# Side Chains at a Nanobody Interface

A loop phenylalanine, flanked by a glutamate, is the most distinctive residue of this site on a metallo-beta-lactamase domain-containing protein from Bacteroidales. The binder is a nanobody. All structures and binding changes described here are computational predictions, not experimental observations.

Target sequence: MNEKAIIRLVRNATLKINYAGHTILVDPVFADKGTLQSALGVYKTPRVHLVMPISEITEGVDMVLLTHNHIDHYEPSVKQYLPKDIPFYTQPQDKDTLVQDGFTSVEVIEGNKEMGNLIIYRTTGHHGFGLIGQMMGPVSGYVLMAEGLPTVYIMGDCKWEPYILEIVEKYRPDYIVVNSGGAVFPEFSKIGGCIIPDEEEVMAMLDALPTHIKLIAVHMDAIDHCQTTREILRNEARHHGADMSRLIIPEDGESIIL

Starting nanobody: QVQLVESGGGLVQAGGSLRLSCAASGFQFDDFSMNWFRRAPGKEREFVAAIDTVGDETFYTDSVQGRFTISRDHAKNTVSLQMNSLRPEDTAVYYCAASDVERGIIQLYWGQGTRVTVSA

Backbone model:
Amino acid sequence: MNEKAIIRLVRNATLKINYAGHTILVDPVFADKGTLQSALGVYKTPRVHLVMPISEITEGVDMVLLTHNHIDHYEPSVKQYLPKDIPFYTQPQDKDTLVQDGFTSVEVIEGNKEMGNLIIYRTTGHHGFGLIGQMMGPVSGYVLMAEGLPTVYIMGDCKWEPYILEIVEKYRPDYIVVNSGGAVFPEFSKIGGCIIPDEEEVMAMLDALPTHIKLIAVHMDAIDHCQTTREILRNEARHHGADMSRLIIPEDGESIIL
Amino acid sequence: QVQLVESGGGLVQAGGSLRLSCAASGFQFDDFSMNWFRRAPGKEREFVAAIDTVGDETFYTDSVQGRFTISRDHAKNTVSLQMNSLRPEDTAVYYCAASDVERGIIQLYWGQGTRVTVSA
Repeated sequence: MNEKAIIRLVRNATLKINYAGHTILVDPVFADKGTLQSALGVYKTPRVHLVMPISEITEGVDMVLLTHNHIDHYEPSVKQYLPKDIPFYTQPQDKDTLVQDGFTSVEVIEGNKEMGNLIIYRTTGHHGFGLIGQMMGPVSGYVLMAEGLPTVYIMGDCKWEPYILEIVEKYRPDYIVVNSGGAVFPEFSKIGGCIIPDEEEVMAMLDALPTHIKLIAVHMDAIDHCQTTREILRNEARHHGADMSRLIIPEDGESIIL
Repeated sequence: QVQLVESGGGLVQAGGSLRLSCAASGFQFDDFSMNWFRRAPGKEREFVAAIDTVGDETFYTDSVQGRFTISRDHAKNTVSLQMNSLRPEDTAVYYCAASDVERGIIQLYWGQGTRVTVSA
């Protein structure tokens, strides 16, 4: 009997979520500071250490949700620390990679997956627009729903666009986890812009969404192509006059009780 | 070893046309998005045009839309830029580039460039 929903930011987009009696790990990245291939070749990636031991991250985890298999959301060291038979949920094109890495319980969520009180829906979206969006490939999000709990929409690396409002209308989330790092490849910025929401897009989301919806902004201060920092986002929100009760910006390791 | 070699630059009068070509070697050409960029005197390098791996989709910066056409030839491993209705502001060194995407990381490979001068 765990009646509270808790989202813990591990680092970047990696979340540990207690929801409807389950402990869910989202987009696992356990790599040490500086040990992943840099997106821009400018700074070592990840730019920061994990703030907790990997054993604490994996403790009690009974399933994994993967939004997409980019290296800042899933990397080779993960297979060393998770049971091979852990239920692993993913999008269609990433399944073969996970099976090749030795995971034996890999499932694509096509519509929804029910596990007792928990229902998980997989959503889609765009990881950028134009040429850069095509180069980034497909990306998924997930909606967590359970009787008696707030509904959580994990957007993944999806851009803000009118299609997201259709998802919000359909599932009526109370919280949206938005990957707010404003990631950009400078050579392509004028033809596709950022490949995930930046601080201006997050303000546009707050303006457009029903006012009861709170945003949890993650994917900042960890990967070198992310131009939006927590400081930049906070400053933009203050300049914008945003209702700060609707914008939650966790530090690494911070837990949010929903 | 990746090589991109541009050719076809030169001097042309405003309103004229020029066709740039880029010969590619040292990589699996069919797997790369191909691009043209340019650097005008005193300015930063800027995106001009791109063509996807199969050649089905093309993208252009606003200032060249309708005047420039990018194309690729998979049999010859070449990418071309047809430049029509040239203006003095099109004066630049034009660079061929190849985009390699690897699990969310974009690496760009660059040619040496070919100079285009458009006289008034």

Numbering runs sequentially along each chain, not by an antibody scheme. The target's Phe188 and Glu187 lie near a helical patch bearing Leu131, Gln134, Met135 and Met136, while another loop supplies Asn69 through Tyr74. Each mutant is built from and compared with the current lead, initially the starting nanobody. Substitutions always refer to the binder.

## 1. Ser99Lys + Arg103Ser + Gly104Tyr

In CDR3, Arg103 hydrogen-bonds to the target backbone at Asn69, Ile71 and Tyr74. Ser99 grazes target Met135 and Phe188, and Gly104 grazes target His70, Met136 and Phe185. The predicted effect on affinity is a large decline. No reliable pose emerges, so lost hydrogen bonds cannot be distinguished from crowding as the cause.

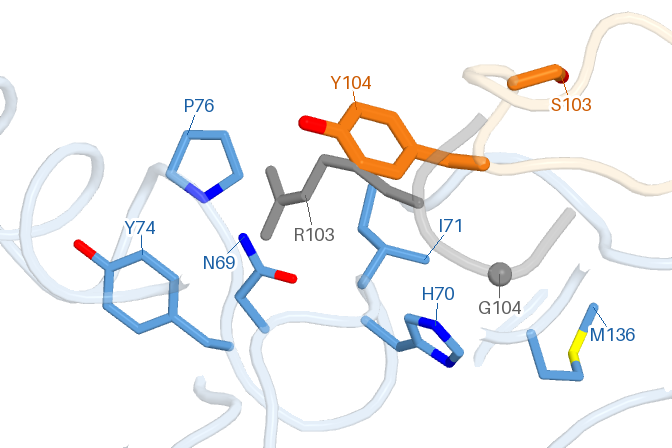
Gly104Tyr and Arg103Ser are laid onto the earlier pose near target Asn69, His70 and Tyr74, with old side chains gray, new ones orange and target residues blue. Throughout, dashed lines are the polar contacts of just the one model drawn; the discussion ignores those that don't recur across predictions.

## 2. Ser33Ala + Ser99Arg + Leu108His

Ser33 of CDR1 brushes target Leu131, Ser99 brushes target Met135 and Phe188, and Leu108 of CDR3 rests against target Glu187 and Phe188. In silico, these substitutions should lower affinity sharply. The binder cannot be placed with confidence. Bulky polar groups may suit the surroundings of target Phe188 poorly.

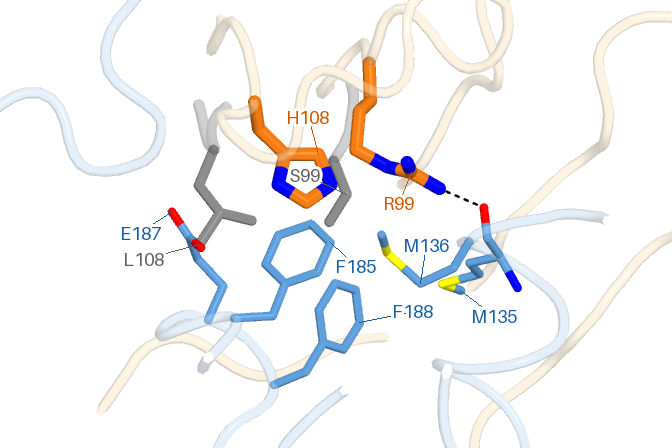
Leu108His and Ser99Arg appear with target Met135, Glu187 and Phe188.

## 3. Gly104Ser

Gly104 makes only glancing contact with target His70, Met136 and Phe185. With Gly104Ser, predicted affinity stays where it was, and glycine is retained. Serine meets target His70, while binder Ile106 loses target Ile132. A small side chain apparently fits without adding much.

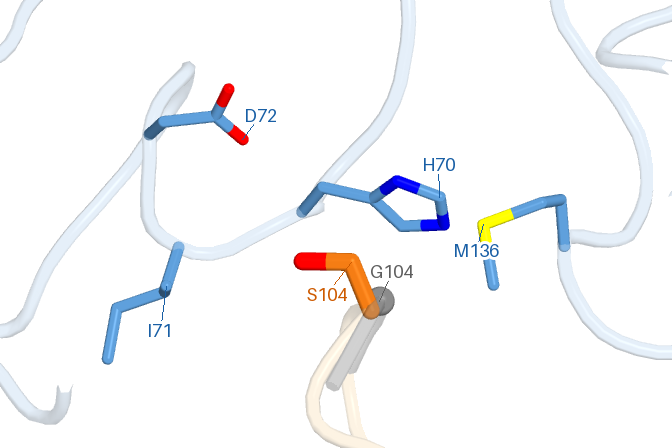
Gly104Ser is shown beside target His70, Ile71 and Met136.

## 4. Val101Ile

Val101 of CDR3 lies against target Met135. Carrying Val101Ile, the binder is predicted to bind better and becomes the current lead. Isoleucine reaches both target Met135 and Met136. The pose shifts, bringing binder Phe47 and Phe59 onto target Met135 and drawing binder Ile106 off target Ile132 and Met136. The gain could reflect either the extra nonpolar surface or this repositioning.

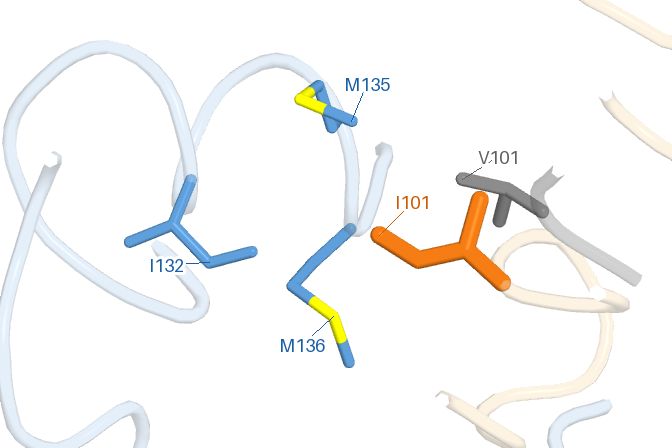
Val101Ile appears with target Ile132, Met135 and Met136.

## 5. Ser99Ala

In the current lead, Ser99 has no persistent target contact. The computed result is an improvement in affinity, so Ser99Ala is carried forward. Alanine just reaches target Met135, and the pose shifts again. Binder Ala50, Glu57 and Phe59 regain target Leu131, Gln134 and Gly130, respectively, while the methionine contacts gained in mutant 4 disappear. Removing a hydroxyl near nonpolar residues plausibly lowers the cost of shedding water.

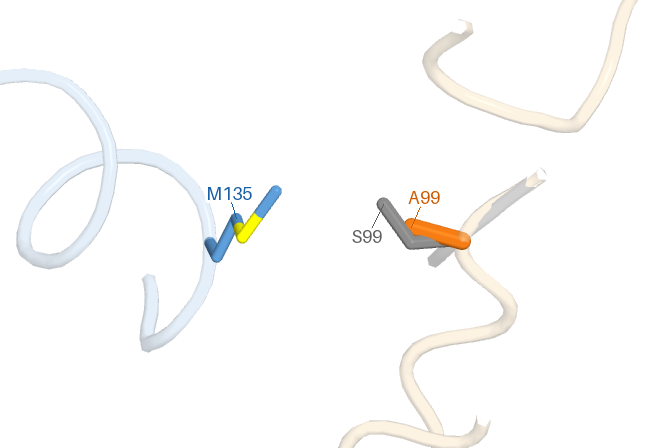
Ser99Ala is shown by target Met135, with the old binder laid onto the new pose.

## 6. Ile101Val

Ile101 now contacts only target Met135. In silico, restoring valine should not alter affinity, and the current lead keeps isoleucine. Valine makes the same contact, suggesting that the extra carbon matters little once Ala99 is present.

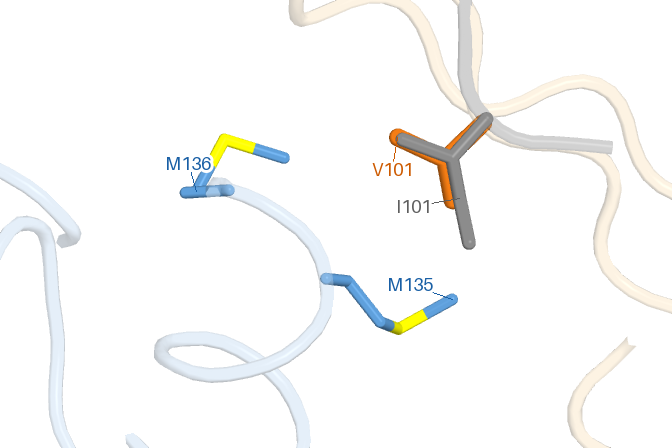
Ile101Val is drawn with target Met135 and Met136.

## 7. Ile106Phe

Ile106 of CDR3 nestles among target Met135, Met136, Phe185 and Phe188. With Ile106Phe, modelled affinity falls. Phenylalanine keeps both aromatic partners and adds a backbone hydrogen bond with target Ala39, but loses both methionines. Other contacts rearrange, with binder Phe47 leaving target Leu131 and Phe188. A branched aliphatic chain seems to fit this cluster better than a flat ring.

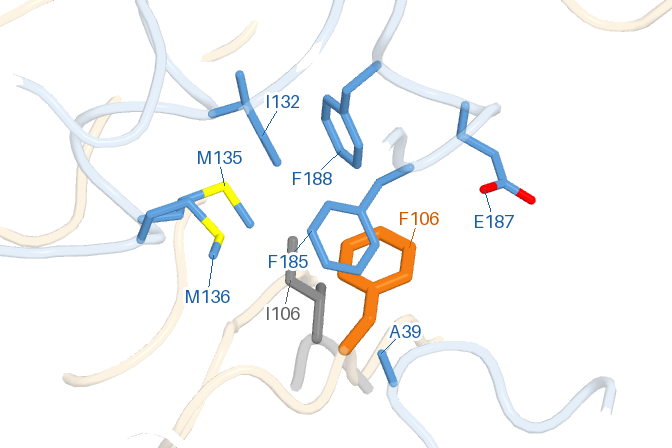
Ile106Phe appears among target Ala39, Met135, Met136, Phe185 and Phe188.

## 8. Gly104Leu

Gly104 still skims target His70, Met136 and Phe185. Carrying Gly104Leu, the binder is expected to bind worse than the current lead. Leucine contacts target Ala39, His70, Phe185 and His225, but binder Ile105 loses target Ala39 and Ile71, and binder Phe59 loses target Gln134. Leucine may be large enough to displace its neighbor where serine is not.

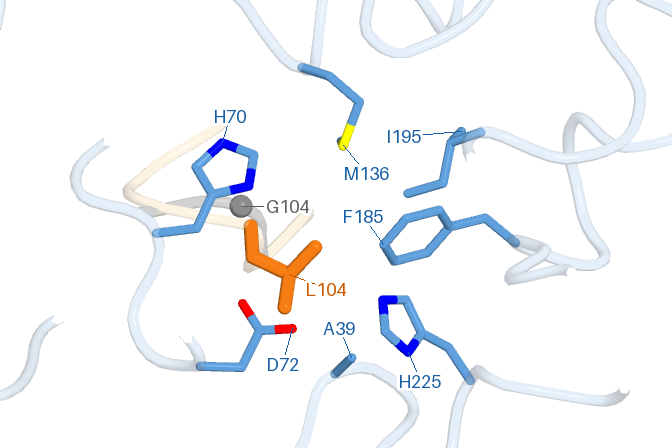
Gly104Leu is shown with target Ala39, His70, Phe185 and His225.

## 9. Phe59Met

Phe59 of CDR2 covers target Gly130, Leu131 and Gln134. The prediction for Phe59Met is a decline in affinity. Methionine keeps the first two contacts but not the third. A flexible chain probably covers the start of this helix less well than a broad, rigid ring.

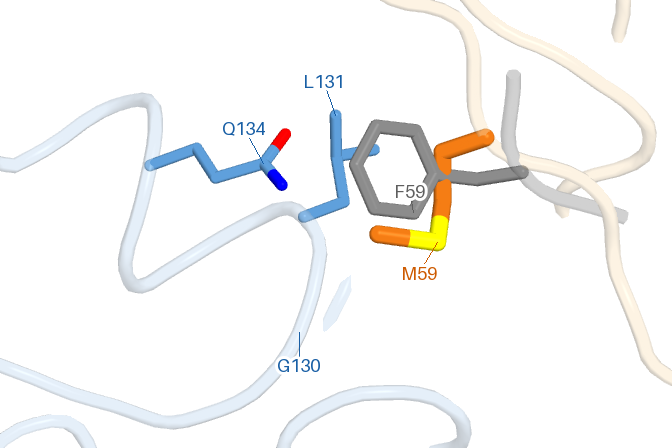
Phe59Met appears beside target Gly130, Leu131 and Gln134.

## 10. Asn35Glu + Ala50Lys + Arg103Tyr

Asn35 of CDR1 lightly touches target Leu131, Met135 and Phe188, Ala50 of CDR2 meets target Leu131, and Arg103 engages the target's Asn69 loop. In silico, this combination should lower affinity greatly. Tyr103 lies against the loop and keeps the backbone bond to target Ile71, but the bonds to target Asn69 and Tyr74 vanish. Glu35 and Lys50 also bring charges beside nonpolar target residues. Any of these changes could contribute.

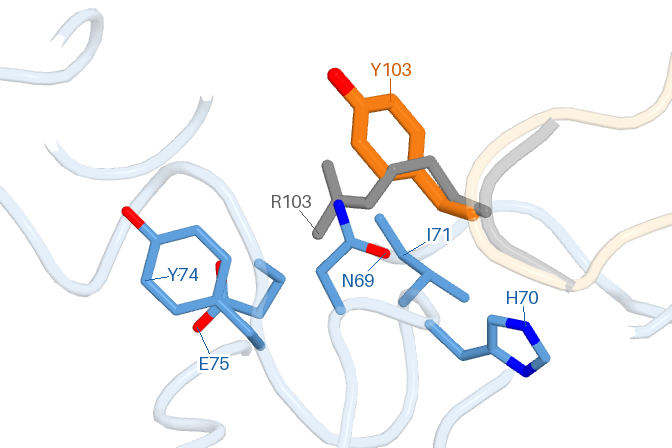
Arg103Tyr is drawn with target Asn69, His70, Ile71 and Tyr74.

## 11. Leu108Ile

Leu108 leans on target Glu187 and Phe188. With Leu108Ile, predicted affinity drops. Both contacts survive, but the pose moves. Binder Glu44 gains a salt bridge to target Lys190, and binder Phe47 and Phe59 reach target Met135, while the three CDR2 contacts regained in mutant 5 are lost. Branching nearer the backbone may nudge the binder into a less favorable position.

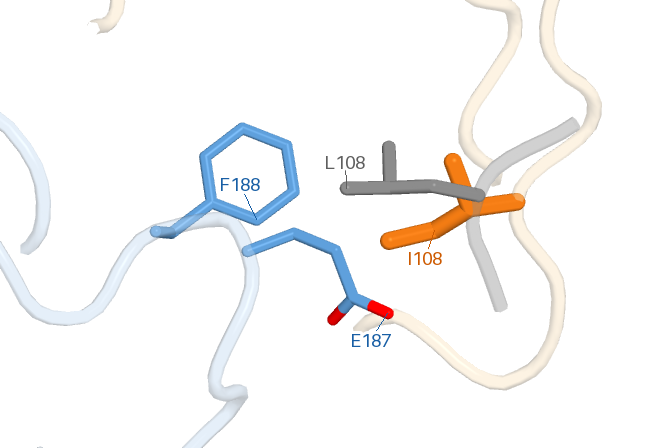
Leu108Ile is shown by target Glu187 and Phe188, with the old binder laid onto the new pose.

## 12. Asp52Ser

Asp52 of CDR2 makes marginal contact with target Gln134. Carrying Asp52Ser, the binder is predicted to bind like the current lead, which stays unchanged. Serine has no lasting target contact, consistent with a peripheral position.

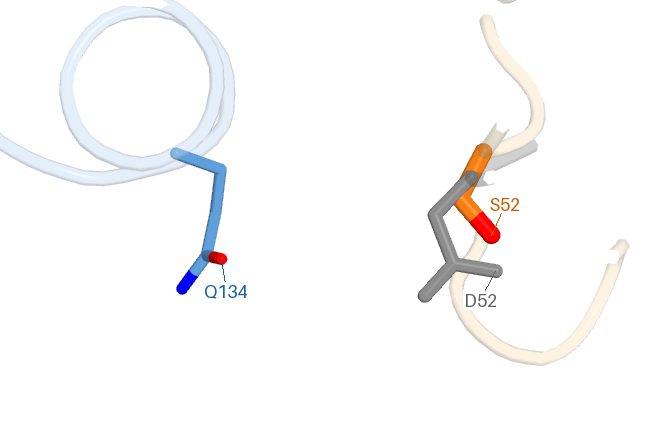
Asp52Ser appears with target Gln134.

## 13. Ser33Asn + Asn35Arg + Ala50Ser

Ser33 now grazes target Met135, Asn35 grazes target Leu131, Met135 and Phe188, and Ala50 sits against target Leu131. The computed outcome is a steep decline in affinity. No dependable pose is found. Arginine may be too bulky and charged for this nonpolar patch, but its effect is not isolated.

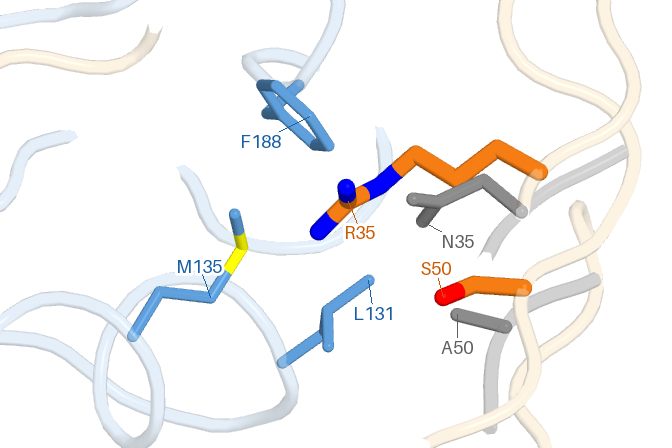
Asn35Arg and Ala50Ser are drawn with target Leu131, Met135 and Phe188.

## 14. Phe59Asn

The Phe59 ring spans target Gly130, Leu131 and Gln134. In silico, Phe59Asn should weaken binding. Asparagine retains only target Leu131, and binder Glu57 loses its hydrogen bond to target Gln134. As with methionine, reduced coverage of the helix is the likely cost.

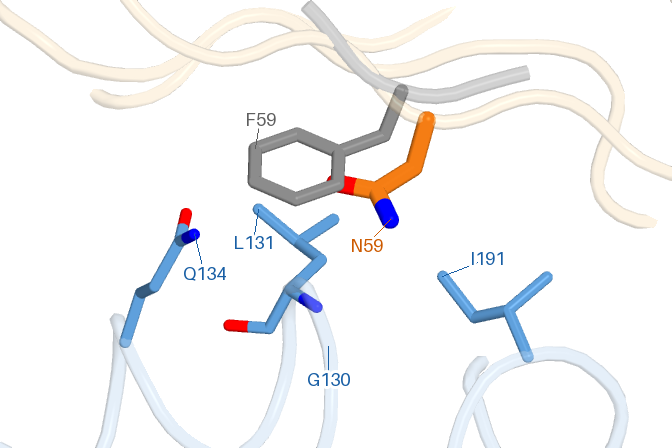
Phe59Asn is shown with target Gly130, Leu131 and Gln134.

## 15. Asp31Val + Gly55Asp + Ile101Val

Neither Asp31 of CDR1 nor Gly55 of CDR2 touches the target consistently, while Ile101 contacts target Met135. With these substitutions, predicted affinity rises, and the mutant becomes the current lead. Val101 keeps its partner, and Val31 and Asp55 have no regular one. Binder Phe32 now settles against target Gln134 and Met135, while binder Ala50 leaves target Leu131. Ile101Val alone is neutral in mutant 6, so the other substitutions may act indirectly through Phe32, though neither can be credited individually.

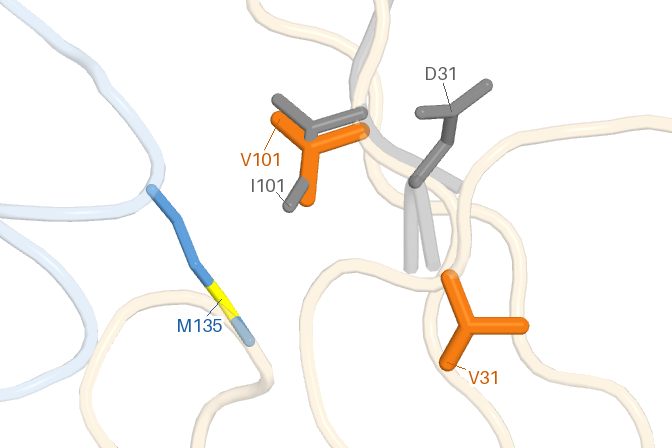
Ile101Val and Asp31Val appear with target Met135.

## 16. Glu57Asp + Gly104Thr + Ile106Tyr

Glu57 of CDR2 hydrogen-bonds to target Gln134, Gly104 skims target His70, Met136 and Phe185, and Ile106 occupies the target's methionine and phenylalanine cluster. Carrying these substitutions, the binder is expected to bind far worse. The shorter Asp57 loses the hydrogen bond, Thr104 meets target His70, and binder Ile105 loses target Ala39. Tyr106 hydrogen-bonds to target Glu187 but gives up target Met136. The losses echo mutants 7 and 8 and may be cumulative.

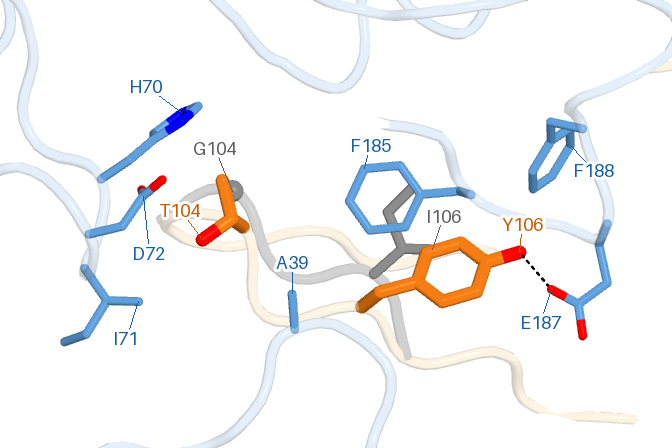
Ile106Tyr and Gly104Thr are shown with target His70, Phe185, Glu187 and Phe188.

## 17. Phe59Tyr + Arg103Ala + Ile106Arg

Phe59 covers target Gly130 and Leu131, Arg103 bonds to the target's Asn69 loop, and Ile106 sits in the nonpolar cluster. The prediction is a large decline in affinity. Tyr59 gains a hydrogen bond to target Gln134, but Ala103 keeps only the backbone bond to target Ile71. Arg106 forms a salt bridge with target Glu187 and hydrogen bonds with target Ala39 and Leu40, while abandoning target Met135, Met136 and Phe188. Binder Leu108 also loses target Phe188. The new polar contacts apparently cannot repay these losses.

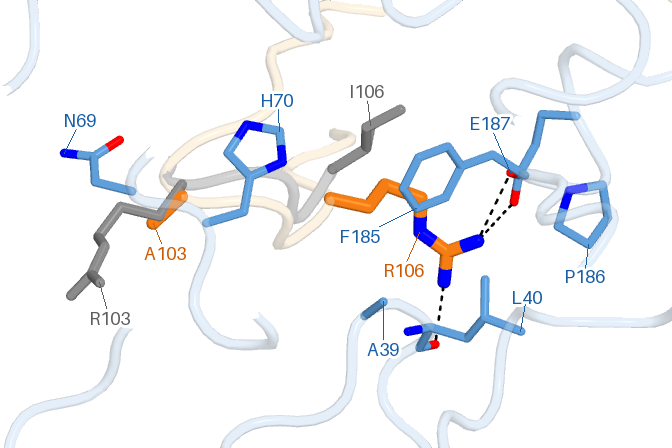
Ile106Arg and Arg103Ala appear with target Ala39, Leu40, Asn69 and Glu187.

## What the predictions favor

The best design is mutant 15, which differs from the start by Asp31Val + Gly55Asp + Ser99Ala. It is predicted to bind far better than the starting nanobody, with a confidently modelled interface.

Final sequence: QVQLVESGGGLVQAGGSLRLSCAASGFQFDVFSMNWFRRAPGKEREFVAAIDTVDDETFYTDSVQGRFTISRDHAKNTVSLQMNSLRPEDTAVYYCAAADVERGIIQLYWGQGTRVTVSA

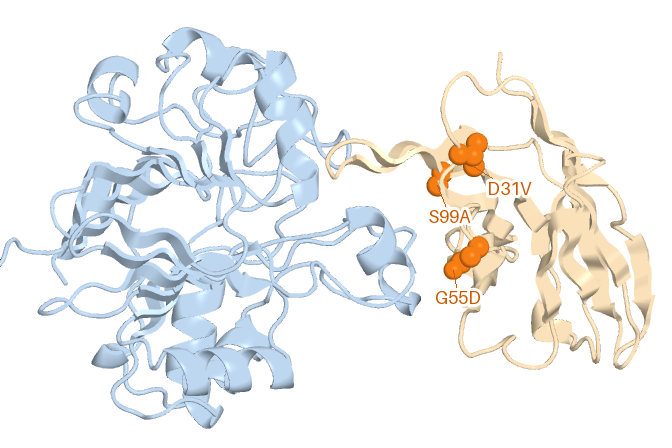
The final complex shows the target in pale blue, the binder in pale orange and the side chains that differ from the start as orange spheres.

The predictions favor an aliphatic CDR3 core: Ile106 among the target's methionines and phenylalanines, Leu108 against target Glu187 and Phe188, and valine or isoleucine at 101 against target Met135. Binder aromatics surround this core, with Phe59 and Phe32 on the helical patch and framework Phe37 and Phe47 on target Phe188. Binder Ile105 contacts target Gln37, Ala39 and Ile71. The long side chains of binder Arg103 and Glu57 supply hydrogen bonds and appear worth keeping, although neither is substituted alone.

Small residues are preferred at binder positions 99 (alanine) and 104 (glycine or serine). The predictions disfavor a ring at 106, isoleucine at 108, methionine or asparagine at 59, and combinations that put charges at 35, 50, 99 or 106. An added hydrogen bond or salt bridge seems a poor trade when it disturbs the nonpolar fit.